# Reading a minibinder interface on a Rhodobacterales monooxygenase

The surface this binder covers is mostly helical, with loops along one edge. It mixes small alanines and other nonpolar side chains with polar and charged ones. It belongs to an antibiotic biosynthesis monooxygenase from Rhodobacterales, and the sequence shown may be just one domain of that protein.

Target sequence: MRCVTITYEYEGDDMVWVANCEAFINAVGNDPGAAGFSYQVAVADDGITRVHWGRWNSDAVLRHVQAQEYFKTFDAKLRQMADGPLTTITGEMRDHTDDWHARAPDAAYPDPSLPE

Starting binder, an 88-residue minibinder: RKERVYKNLSAEEILEIFRRVFSRYFDASEYRLGFDDYNQLFVAYRPETAEIFFLDLTEGSIFSNASEENKRKFLKVKDDFLREAESR

Backbone model:
Amino acid sequence: MRCVTITYEYEGDDMVWVANCEAFINAVGNDPGAAGFSYQVAVADDGITRVHWGRWNSDAVLRHVQAQEYFKTFDAKLRQMADGPLTTITGEMRDHTDDWHARAPDAAYPDPSLPE
Amino acid sequence: RKERVYKNLSAEEILEIFRRVFSRYFDASEYRLGFDDYNQLFVAYRPETAEIFFLDLTEGSIFSNASEENKRKFLKVKDDFLREAESR
Repeated sequence: MRCVTITYEYEGDDMVWVANCEAFINAVGNDPGAAGFSYQVAVADDGITRVHWGRWNSDAVLRHVQAQEYFKTFDAKLRQMADGPLTTITGEMRDHTDDWHARAPDAAYPDPSLPE
Repeated sequence: RKERVYKNLSAEEILEIFRRVFSRYFDASEYRLGFDDYNQLFVAYRPETAEIFFLDLTEGSIFSNASEENKRKFLKVKDDFLREAESR
């Protein structure tokens, strides 16, 4: 299983950044061909640094996601909006806890304040 | 930070024009609309379907994951926006 971490700075409009990330995350969730692909985005405590985590269970799943219009749109706009270069670290995932969202495939992404 | 394309308009005025012209072709209540003044980039995002449009004011280009039909509608939004913003 391969993984990626991406970090960059963002000083643009927060709503535009959120929209780009949500559009990608929701499109992945709606795509049966992306079932082996997991992706997370975060804002660091400085409010400027953005961190993405991705993992995929096979090269074929990654190639599928990267071929989609929803990925191409997200990737192009992320690179345009980032304030400076993206720092990308790729690797082999050696271990992880259970994927909690996989146990509720038809559920919306959980709100931590709600019971499952 | 990109140079502002319409120097005689505020970011708020630019977003107001965009919201008005977008509403001619789409139900704006279904979308989140925004303008990134730093990158000179519009967004229209529909959470229900994950549909997103970007309009780059510097290049005059559109990026979207939408259907061809909705991309054609968004081209009309772009044309109306440019006409109204440039008439100022």

The binder lays its strands across a target helix carrying Val16, Ala19, Glu22, Ala23 and Asn26, and a second helical stretch carrying Thr73, Lys77 and Met81. Each mutant is compared with the baseline, meaning the best design so far. All structures and binding effects here are computed rather than measured, so they may be mistaken.

## 1. Tyrosine 45 to tryptophan

With tyrosine 45 changed to tryptophan, the design is predicted to be an inferior binder. Tyr45, on the binder's second strand, lies against target Ala19, Glu22 and Ala23 and hydrogen bonds to Asn26. Tryptophan keeps the packing but drops that bond, while the backbone of binder Pro47 picks up one to the same asparagine.

The salt bridge from binder Arg32 to target Glu22 also disappears. My guess is that the larger ring disturbs the arrangement around that glutamate.

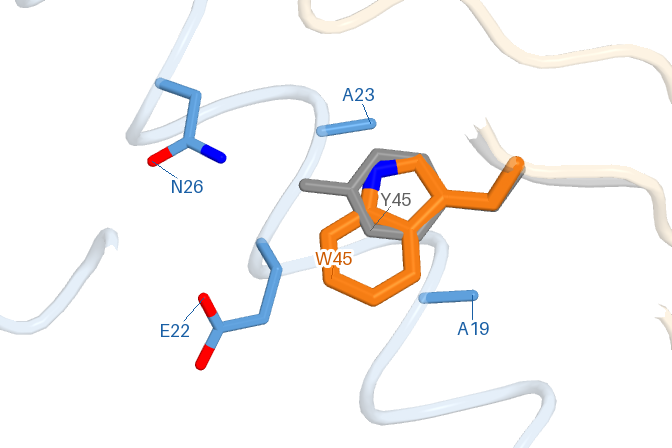
Tyrosine 45 to tryptophan beside target Ala19, Glu22, Ala23 and Asn26, with the old side chain in gray, the new one in orange and target residues in blue. Here and below, any dashes link polar atoms that lie close in one sampled model; only those that persist from model to model count as bonds in the text.

## 2. Isoleucine 52 to aspartate

Our model suggests that isoleucine 52 to aspartate severely hinders recognition of the target. Ile52 extends from the binder's third strand onto target Ala19 and Ala23. The mutant has no reliable placement, so there are no new contacts to read. The likely problem is that aspartate must shed water to sit against alanine methyl groups, which offer its charge nothing in return.

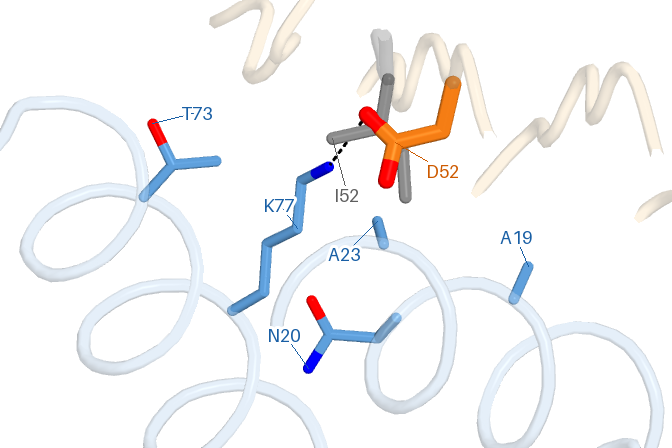
Isoleucine 52 to aspartate, with target Ala19, Asn20, Ala23, Thr73 and Lys77.

## 3. Phenylalanine 54 to glutamate

Introduce phenylalanine 54 to glutamate and what you get is a steep decline in predicted binding. Also on the third strand, Phe54 rests against target Asn20, Thr73 and Lys77, touching both helical stretches. With glutamate, the model cannot settle on a bound arrangement.

A nearby lysine makes an acid look tempting, but lysine also has a long hydrocarbon stem that a ring can lie against. Losing that broad packing surface probably outweighs any charge attraction.

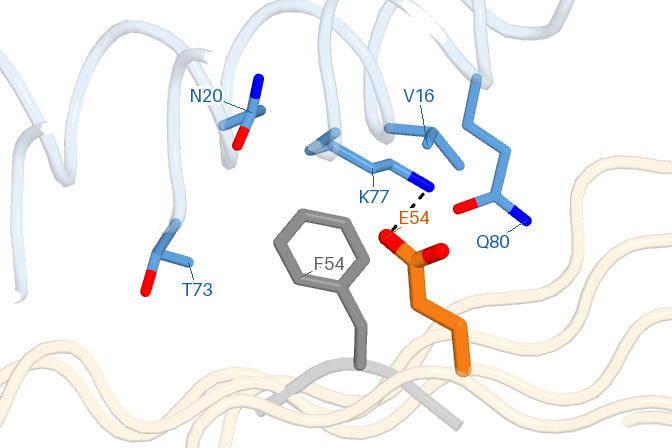
Phenylalanine 54 to glutamate among target Val16, Asn20, Thr73, Lys77 and Gln80.

## 4. Alanine 50 to arginine

Once alanine 50 becomes arginine, we expect a far inferior binder. Ala50 sits on the third strand, against target Ala23, Asn26 and Ala27, and the mutant yields no trustworthy complex. If a lone methyl group already reaches those residues, the surfaces must be close, so a long, charged side chain presumably has nowhere to go.

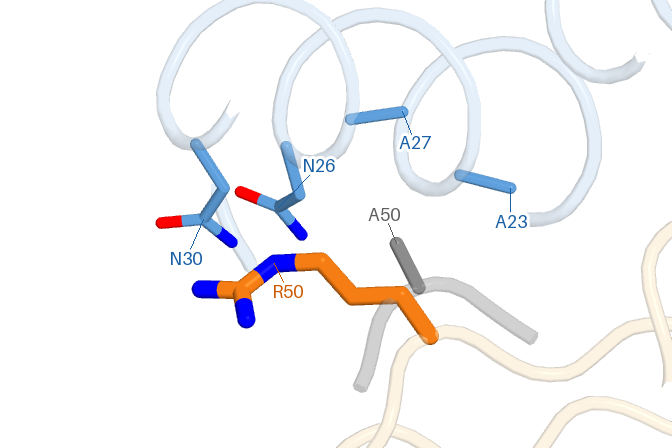
Alanine 50 to arginine, facing target Ala23, Asn26, Ala27 and Asn30.

## 5. Lysine 78 to arginine

The model suggests that lysine 78 to arginine enhances recognition of the target. This position is in the binder's second helix, and neither side chain keeps up any contact with the target. Elsewhere, binder Leu41 gains packing against target Gln80.

Arginine preserves the positive charge and could influence the binder's own fold, but the contacts do not really explain the gain. Arg78 is carried forward in the new baseline.

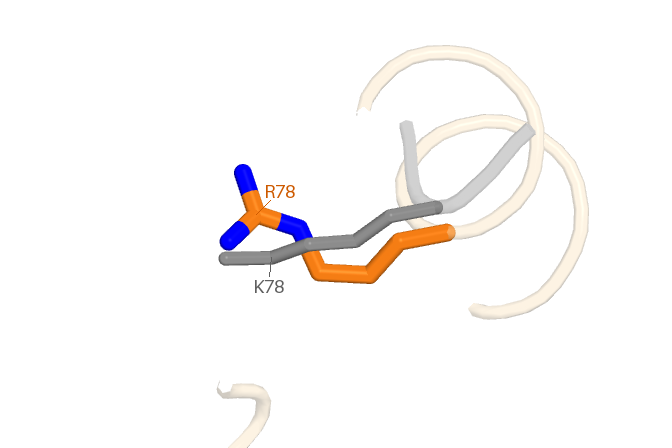
Lysine 78 to arginine, with no target residue near enough to be drawn.

## 6. Phenylalanine 63 to methionine

Change phenylalanine 63 to methionine and you get an improvement in predicted binding. In the baseline, this fourth-strand residue covers target Thr73, Ala76 and Lys77, and methionine covers the same ones. Binder Leu41 loses its contact with target Gln80, and binder Val43 its contact with target Met15.

Since no partner is added, the benefit may lie in fit: a flexible nonpolar chain can follow a helix surface more closely than a rigid ring. Met63 joins Arg78 in the baseline.

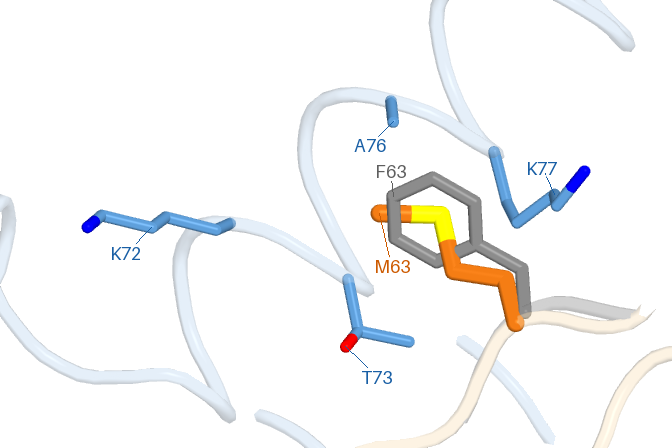
Phenylalanine 63 to methionine next to target Lys72, Thr73, Ala76 and Lys77.

## 7. Phenylalanine 54 to isoleucine

With isoleucine in place of phenylalanine 54, the design is predicted to be a much poorer binder. As with glutamate, no dependable complex emerges to replace the ring's packing against target Asn20, Thr73 and Lys77. Isoleucine is hydrophobic and well suited to strands, so those properties alone seem insufficient. Both mutants point toward a need for the ring's reach and flat shape.

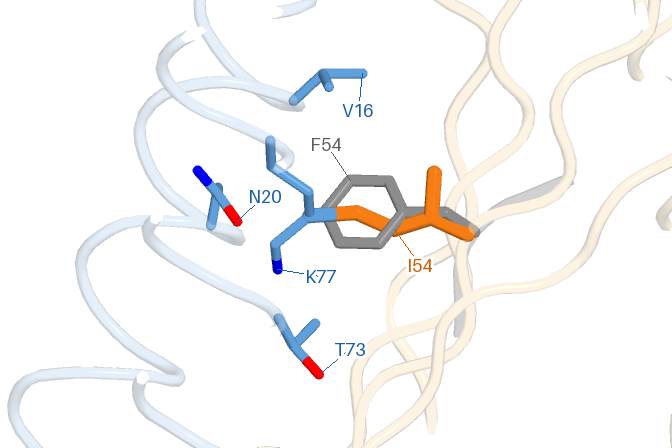
Phenylalanine 54 to isoleucine, with target Val16, Asn20, Thr73 and Lys77.

## 8. Aspartate 36 to tryptophan

Our model indicates that aspartate 36 to tryptophan greatly hinders recognition. Asp36, on the binder's first strand, hydrogen bonds to target Tyr10 and to the backbone of Asp13, while nestling against Gly12, Asp13 and Val16. The mutant cannot be placed with any certainty. Tryptophan lacks the oxygens that accept such bonds, and it is probably too bulky for a site so close to the target's main chain.

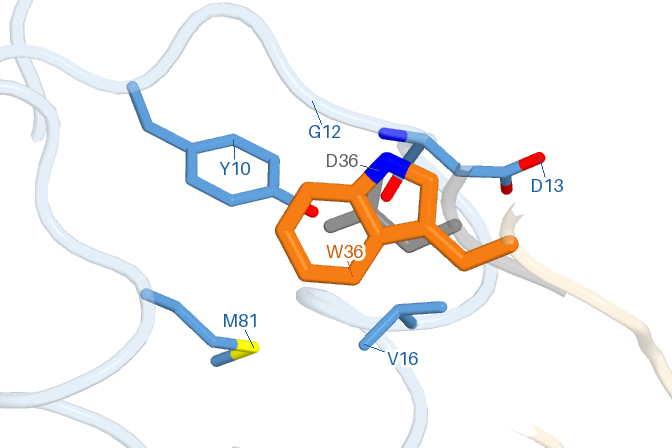
Aspartate 36 to tryptophan near target Tyr10, Gly12, Asp13, Val16 and Met81.

## 9. Tyrosine 45 to methionine

Introduce tyrosine 45 to methionine and what you get is no real shift in predicted binding. Methionine still covers target Ala19, Glu22 and Ala23, but forms no hydrogen bond to Asn26. Nearby, binder Ile52 trades target Ala19 for Asn20.

That hydrogen bond therefore looks dispensable, which makes bulk or the lost salt bridge a better explanation for the tryptophan result. The baseline keeps tyrosine.

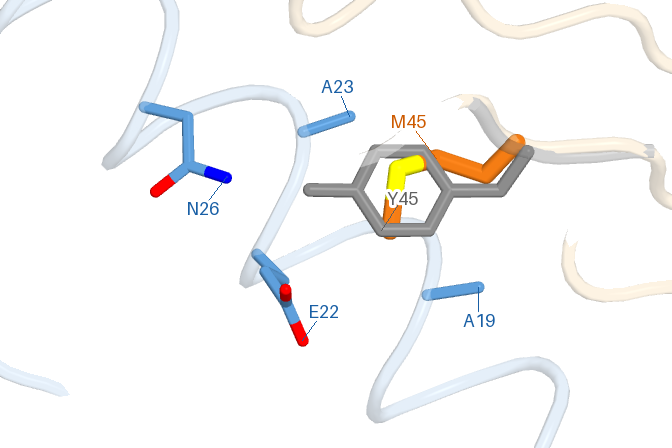
Tyrosine 45 to methionine alongside target Ala19, Glu22, Ala23 and Asn26.

## 10. Leucine 41 to tyrosine

With leucine 41 mutated to tyrosine, the prediction is a greatly inferior binder. Leu41, on the second strand, makes a nonpolar contact with target Met81. Tyrosine leaves the model without a convincing way to dock the binder. Its longer, rigid ring may not fit the space, and its hydroxyl would gain little from a methionine neighbor.

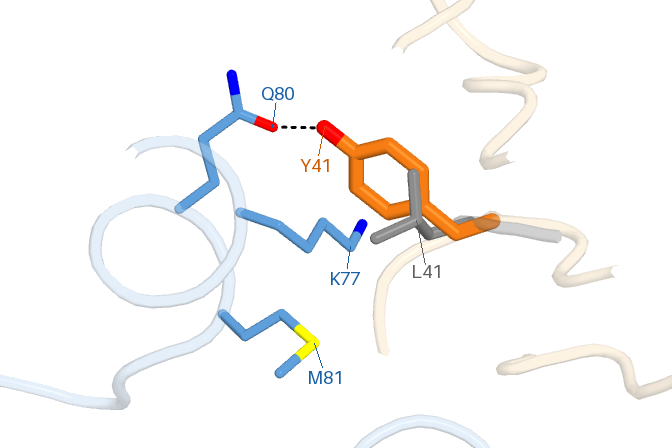
Leucine 41 to tyrosine beside target Lys77, Gln80 and Met81.

## 11. Asparagine 65 to glycine

The model suggests that asparagine 65 to glycine hinders recognition of the target. Asn65 lies in a binder loop and leans on target Tyr70. Glycine gives up that contact and only grazes target Glu69 and Thr73, although binder Val43 regains target Met15. Removing the side chain takes away packing surface and may also loosen the loop, and either could account for the decline.

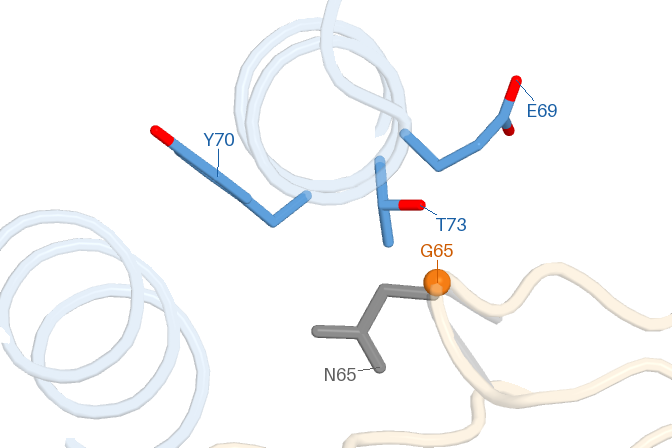
Asparagine 65 to glycine, with target Glu69, Tyr70 and Thr73.

## 12. Aspartate 56 to histidine

Swap aspartate 56 for histidine and you get a large drop in predicted binding. Asp56, on the third strand, hydrogen bonds to target Gln80. Histidine keeps a bond to Gln80, packs against it and adds a bond to target Lys77. Meanwhile, binder Val43 leaves target Ala19 and picks up Met15.

The local contacts look richer, so they do not explain the loss. Possibly the ring nudges the sheet out of position, or the negative charge is useful this close to the lysine.

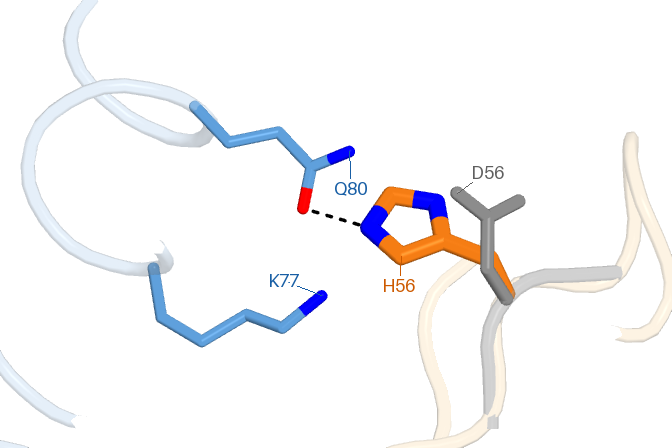
Aspartate 56 to histidine near target Lys77 and Gln80, with the old binder overlaid on the new pose.

## 13. Phenylalanine 35 to alanine

With phenylalanine 35 cut back to alanine, the design is expected to be a far weaker binder. This first-strand residue only brushes target Asp13 and Val16, and alanine retains just the faint touch on Asp13. Its neighbors change too: binder Asp36 loses target Val16, and binder Val43 loses target Ala19.

I infer that Phe35 supports the binder's own structure, holding other side chains where they can reach the target.

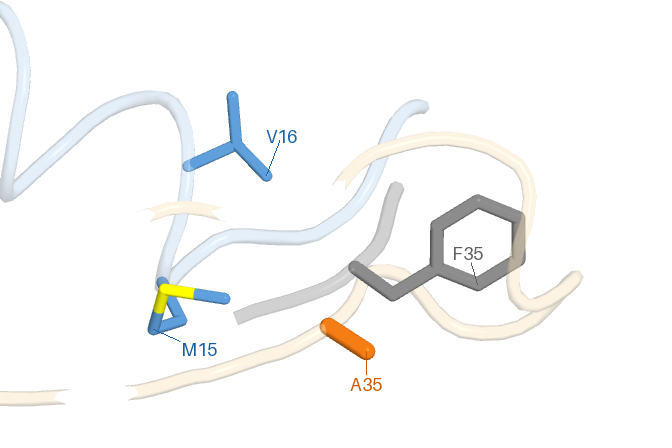
Phenylalanine 35 to alanine, with target Met15 and Val16.

## 14. Aspartate 36 to valine

Our model suggests that aspartate 36 to valine sharply impairs recognition. Valine keeps only the packing against target Val16, giving up the hydrogen bonds to Tyr10 and the Asp13 backbone. The losses spread, as binder Tyr38, Asn39 and Val43 part from target Glu11, Met81 and Ala19, respectively.

Valine is close to aspartate in size, so bulk cannot be the whole story at this position. Both substitutions fit the idea that these hydrogen bonds anchor the binder to the target loop.

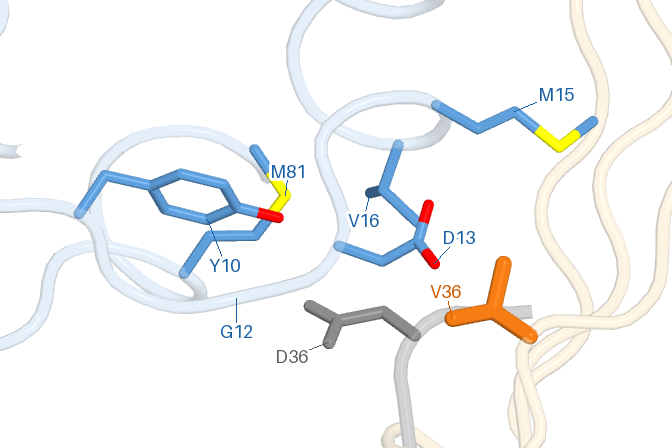
Aspartate 36 to valine among target Tyr10, Gly12, Asp13, Met15, Val16 and Met81.

## 15. Phenylalanine 35 to tyrosine

Introduce phenylalanine 35 to tyrosine and predicted binding stays about where it is. Tyrosine makes the same glancing contact with target Asp13 and Val16, and binder Leu41 picks up target Gln80. The ring presumably continues its supporting job, with the hydroxyl adding no evident benefit. The baseline is unchanged.

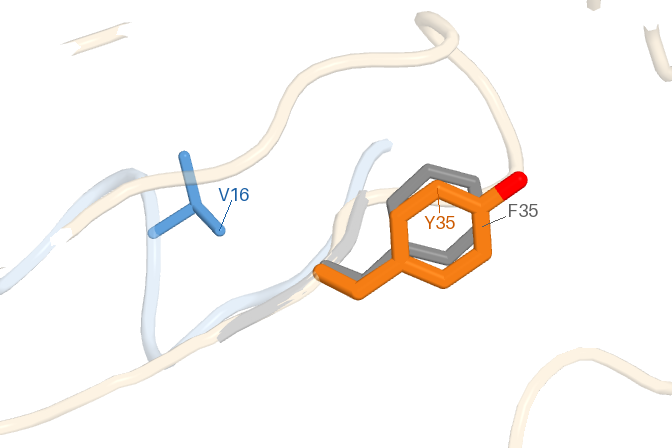
Phenylalanine 35 to tyrosine near target Val16.

## 16. Tyrosine 45 to histidine

With histidine installed in place of tyrosine 45, the design is predicted to be a roughly equivalent binder. Histidine packs against target Ala19, Glu22 and Ala23 without the bond to Asn26. The backbone of binder Glu48 gains a hydrogen bond to target Glu22, and binder Leu41 reaches target Gln80, while binder Ala50 loses target Ala23 and Asn26.

These changes may offset one another. As with methionine, covering the helix without extra bulk seems sufficient, and tyrosine stays in the baseline.

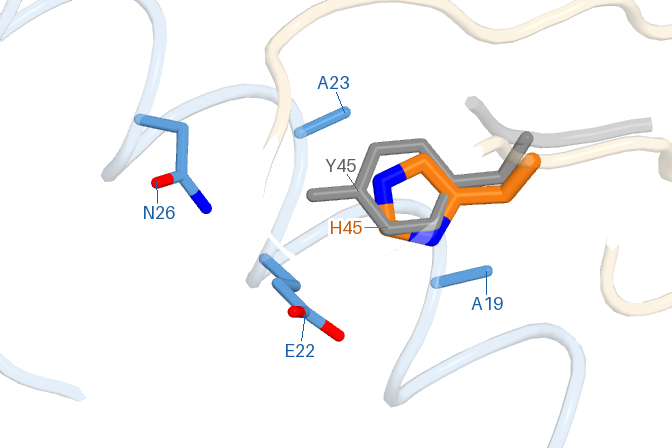
Tyrosine 45 to histidine beside target Ala19, Glu22, Ala23 and Asn26.

## 17. Phenylalanine 35 to methionine

The model suggests that phenylalanine 35 to methionine has little effect on recognition. The light contact with target Asp13 and Val16 persists. Binder Leu41 gains target Gln80, and the backbone of binder Asn65 hydrogen bonds to target Thr73.

Taken with alanine and tyrosine, this implies that the position needs volume more than an aromatic ring. The mutation is not carried forward.

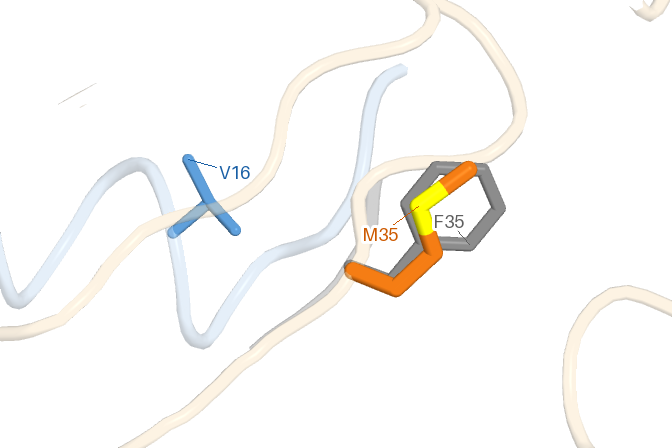
Phenylalanine 35 to methionine near target Val16.

## 18. Asparagine 39 to arginine

Change asparagine 39 to arginine and what you get is a major decline in predicted binding. Asn39, in a binder loop, rests against target Met81. Arginine keeps that contact and adds packing on target Tyr10, a hydrogen bond to the Met81 backbone and a salt bridge with Asp83. Binder Val43 also gains target Met15.

However, binder Asp36 loses target Val16, and binder Tyr38 loses target Glu11 and Gly12. Making room for arginine may pry this edge of the interface away, costing more than the new bonds return.

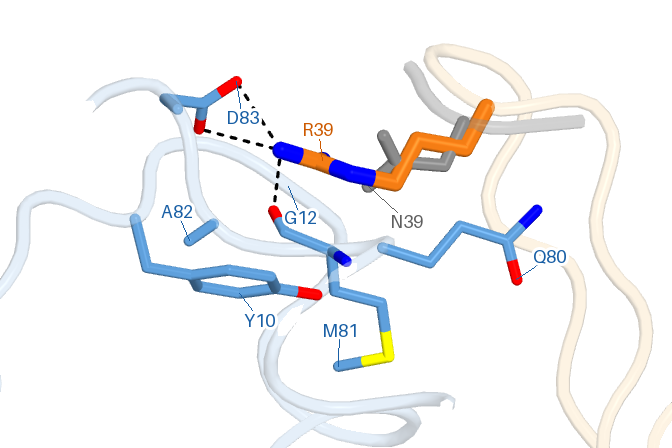
Asparagine 39 to arginine, with target Tyr10, Gly12, Gln80, Met81, Ala82 and Asp83.

## 19. Aspartate 56 to serine

With aspartate 56 replaced by serine, the design is predicted to be an inferior binder. The shorter side chain loses the hydrogen bond and only skims target Gln80. Histidine keeps a bond there and fares even worse, so the bond alone seems insufficient. Aspartate probably suits the site through its combination of reach, compactness and charge.

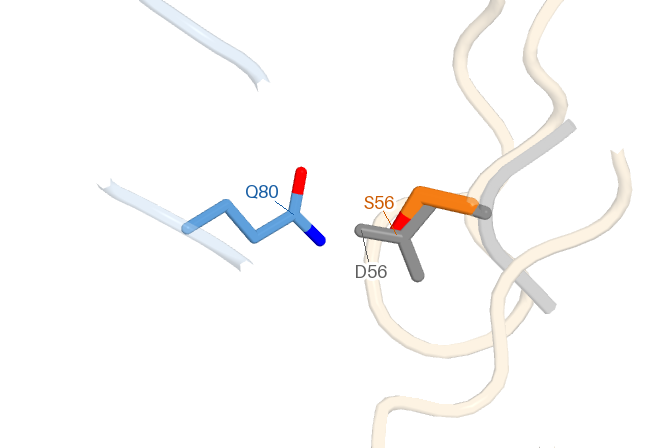
Aspartate 56 to serine beside target Gln80.

## The resulting design

The best design overall is mutant 6, which carries lysine 78 to arginine and phenylalanine 63 to methionine. It is predicted to bind far better than the starting design, and its interface is modelled with confidence.

Final sequence: RKERVYKNLSAEEILEIFRRVFSRYFDASEYRLGFDDYNQLFVAYRPETAEIFFLDLTEGSIMSNASEENKRKFLKVRDDFLREAESR

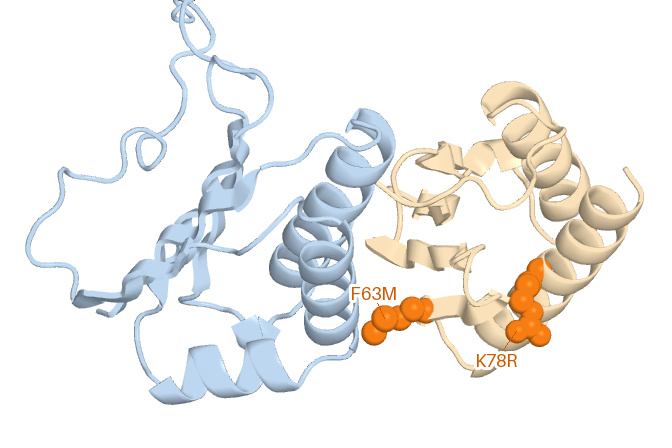
The whole final complex, with the target in pale blue, the binder in pale orange and the side chains that differ from the start as orange spheres.

## What this target wants from a binder

The predictions favor a close-fitting sheet with nonpolar side chains at its center. That means a small residue at binder position 50 and isoleucine at 52, over the target's alanines, with Phe54 spanning target Asn20, Thr73 and Lys77. Leucine suits position 41 against target Met81, and methionine is preferred to phenylalanine at 63, over target Thr73, Ala76 and Lys77.

Around that center, the model favors Asp36 bonded to target Tyr10 and the Asp13 backbone, Asp56 facing target Gln80, and asparagines at binder positions 39 and 65. Binder Arg32, Tyr38 and Val43 also contact the target, but their preferences are untested. Position 45 accepts tyrosine, methionine or histidine, and position 35 appears to need a sizeable side chain for support. Away from the interface, arginine is favored at 78 for reasons that remain unclear.

The predictions argue against putting charges at 50, 52 or 54, enlarging 36, 39, 41, 45 or 56, and trimming 35, 54, 56 or 65. They also give little reward for a new hydrogen bond or salt bridge when neighboring residues lose their packing.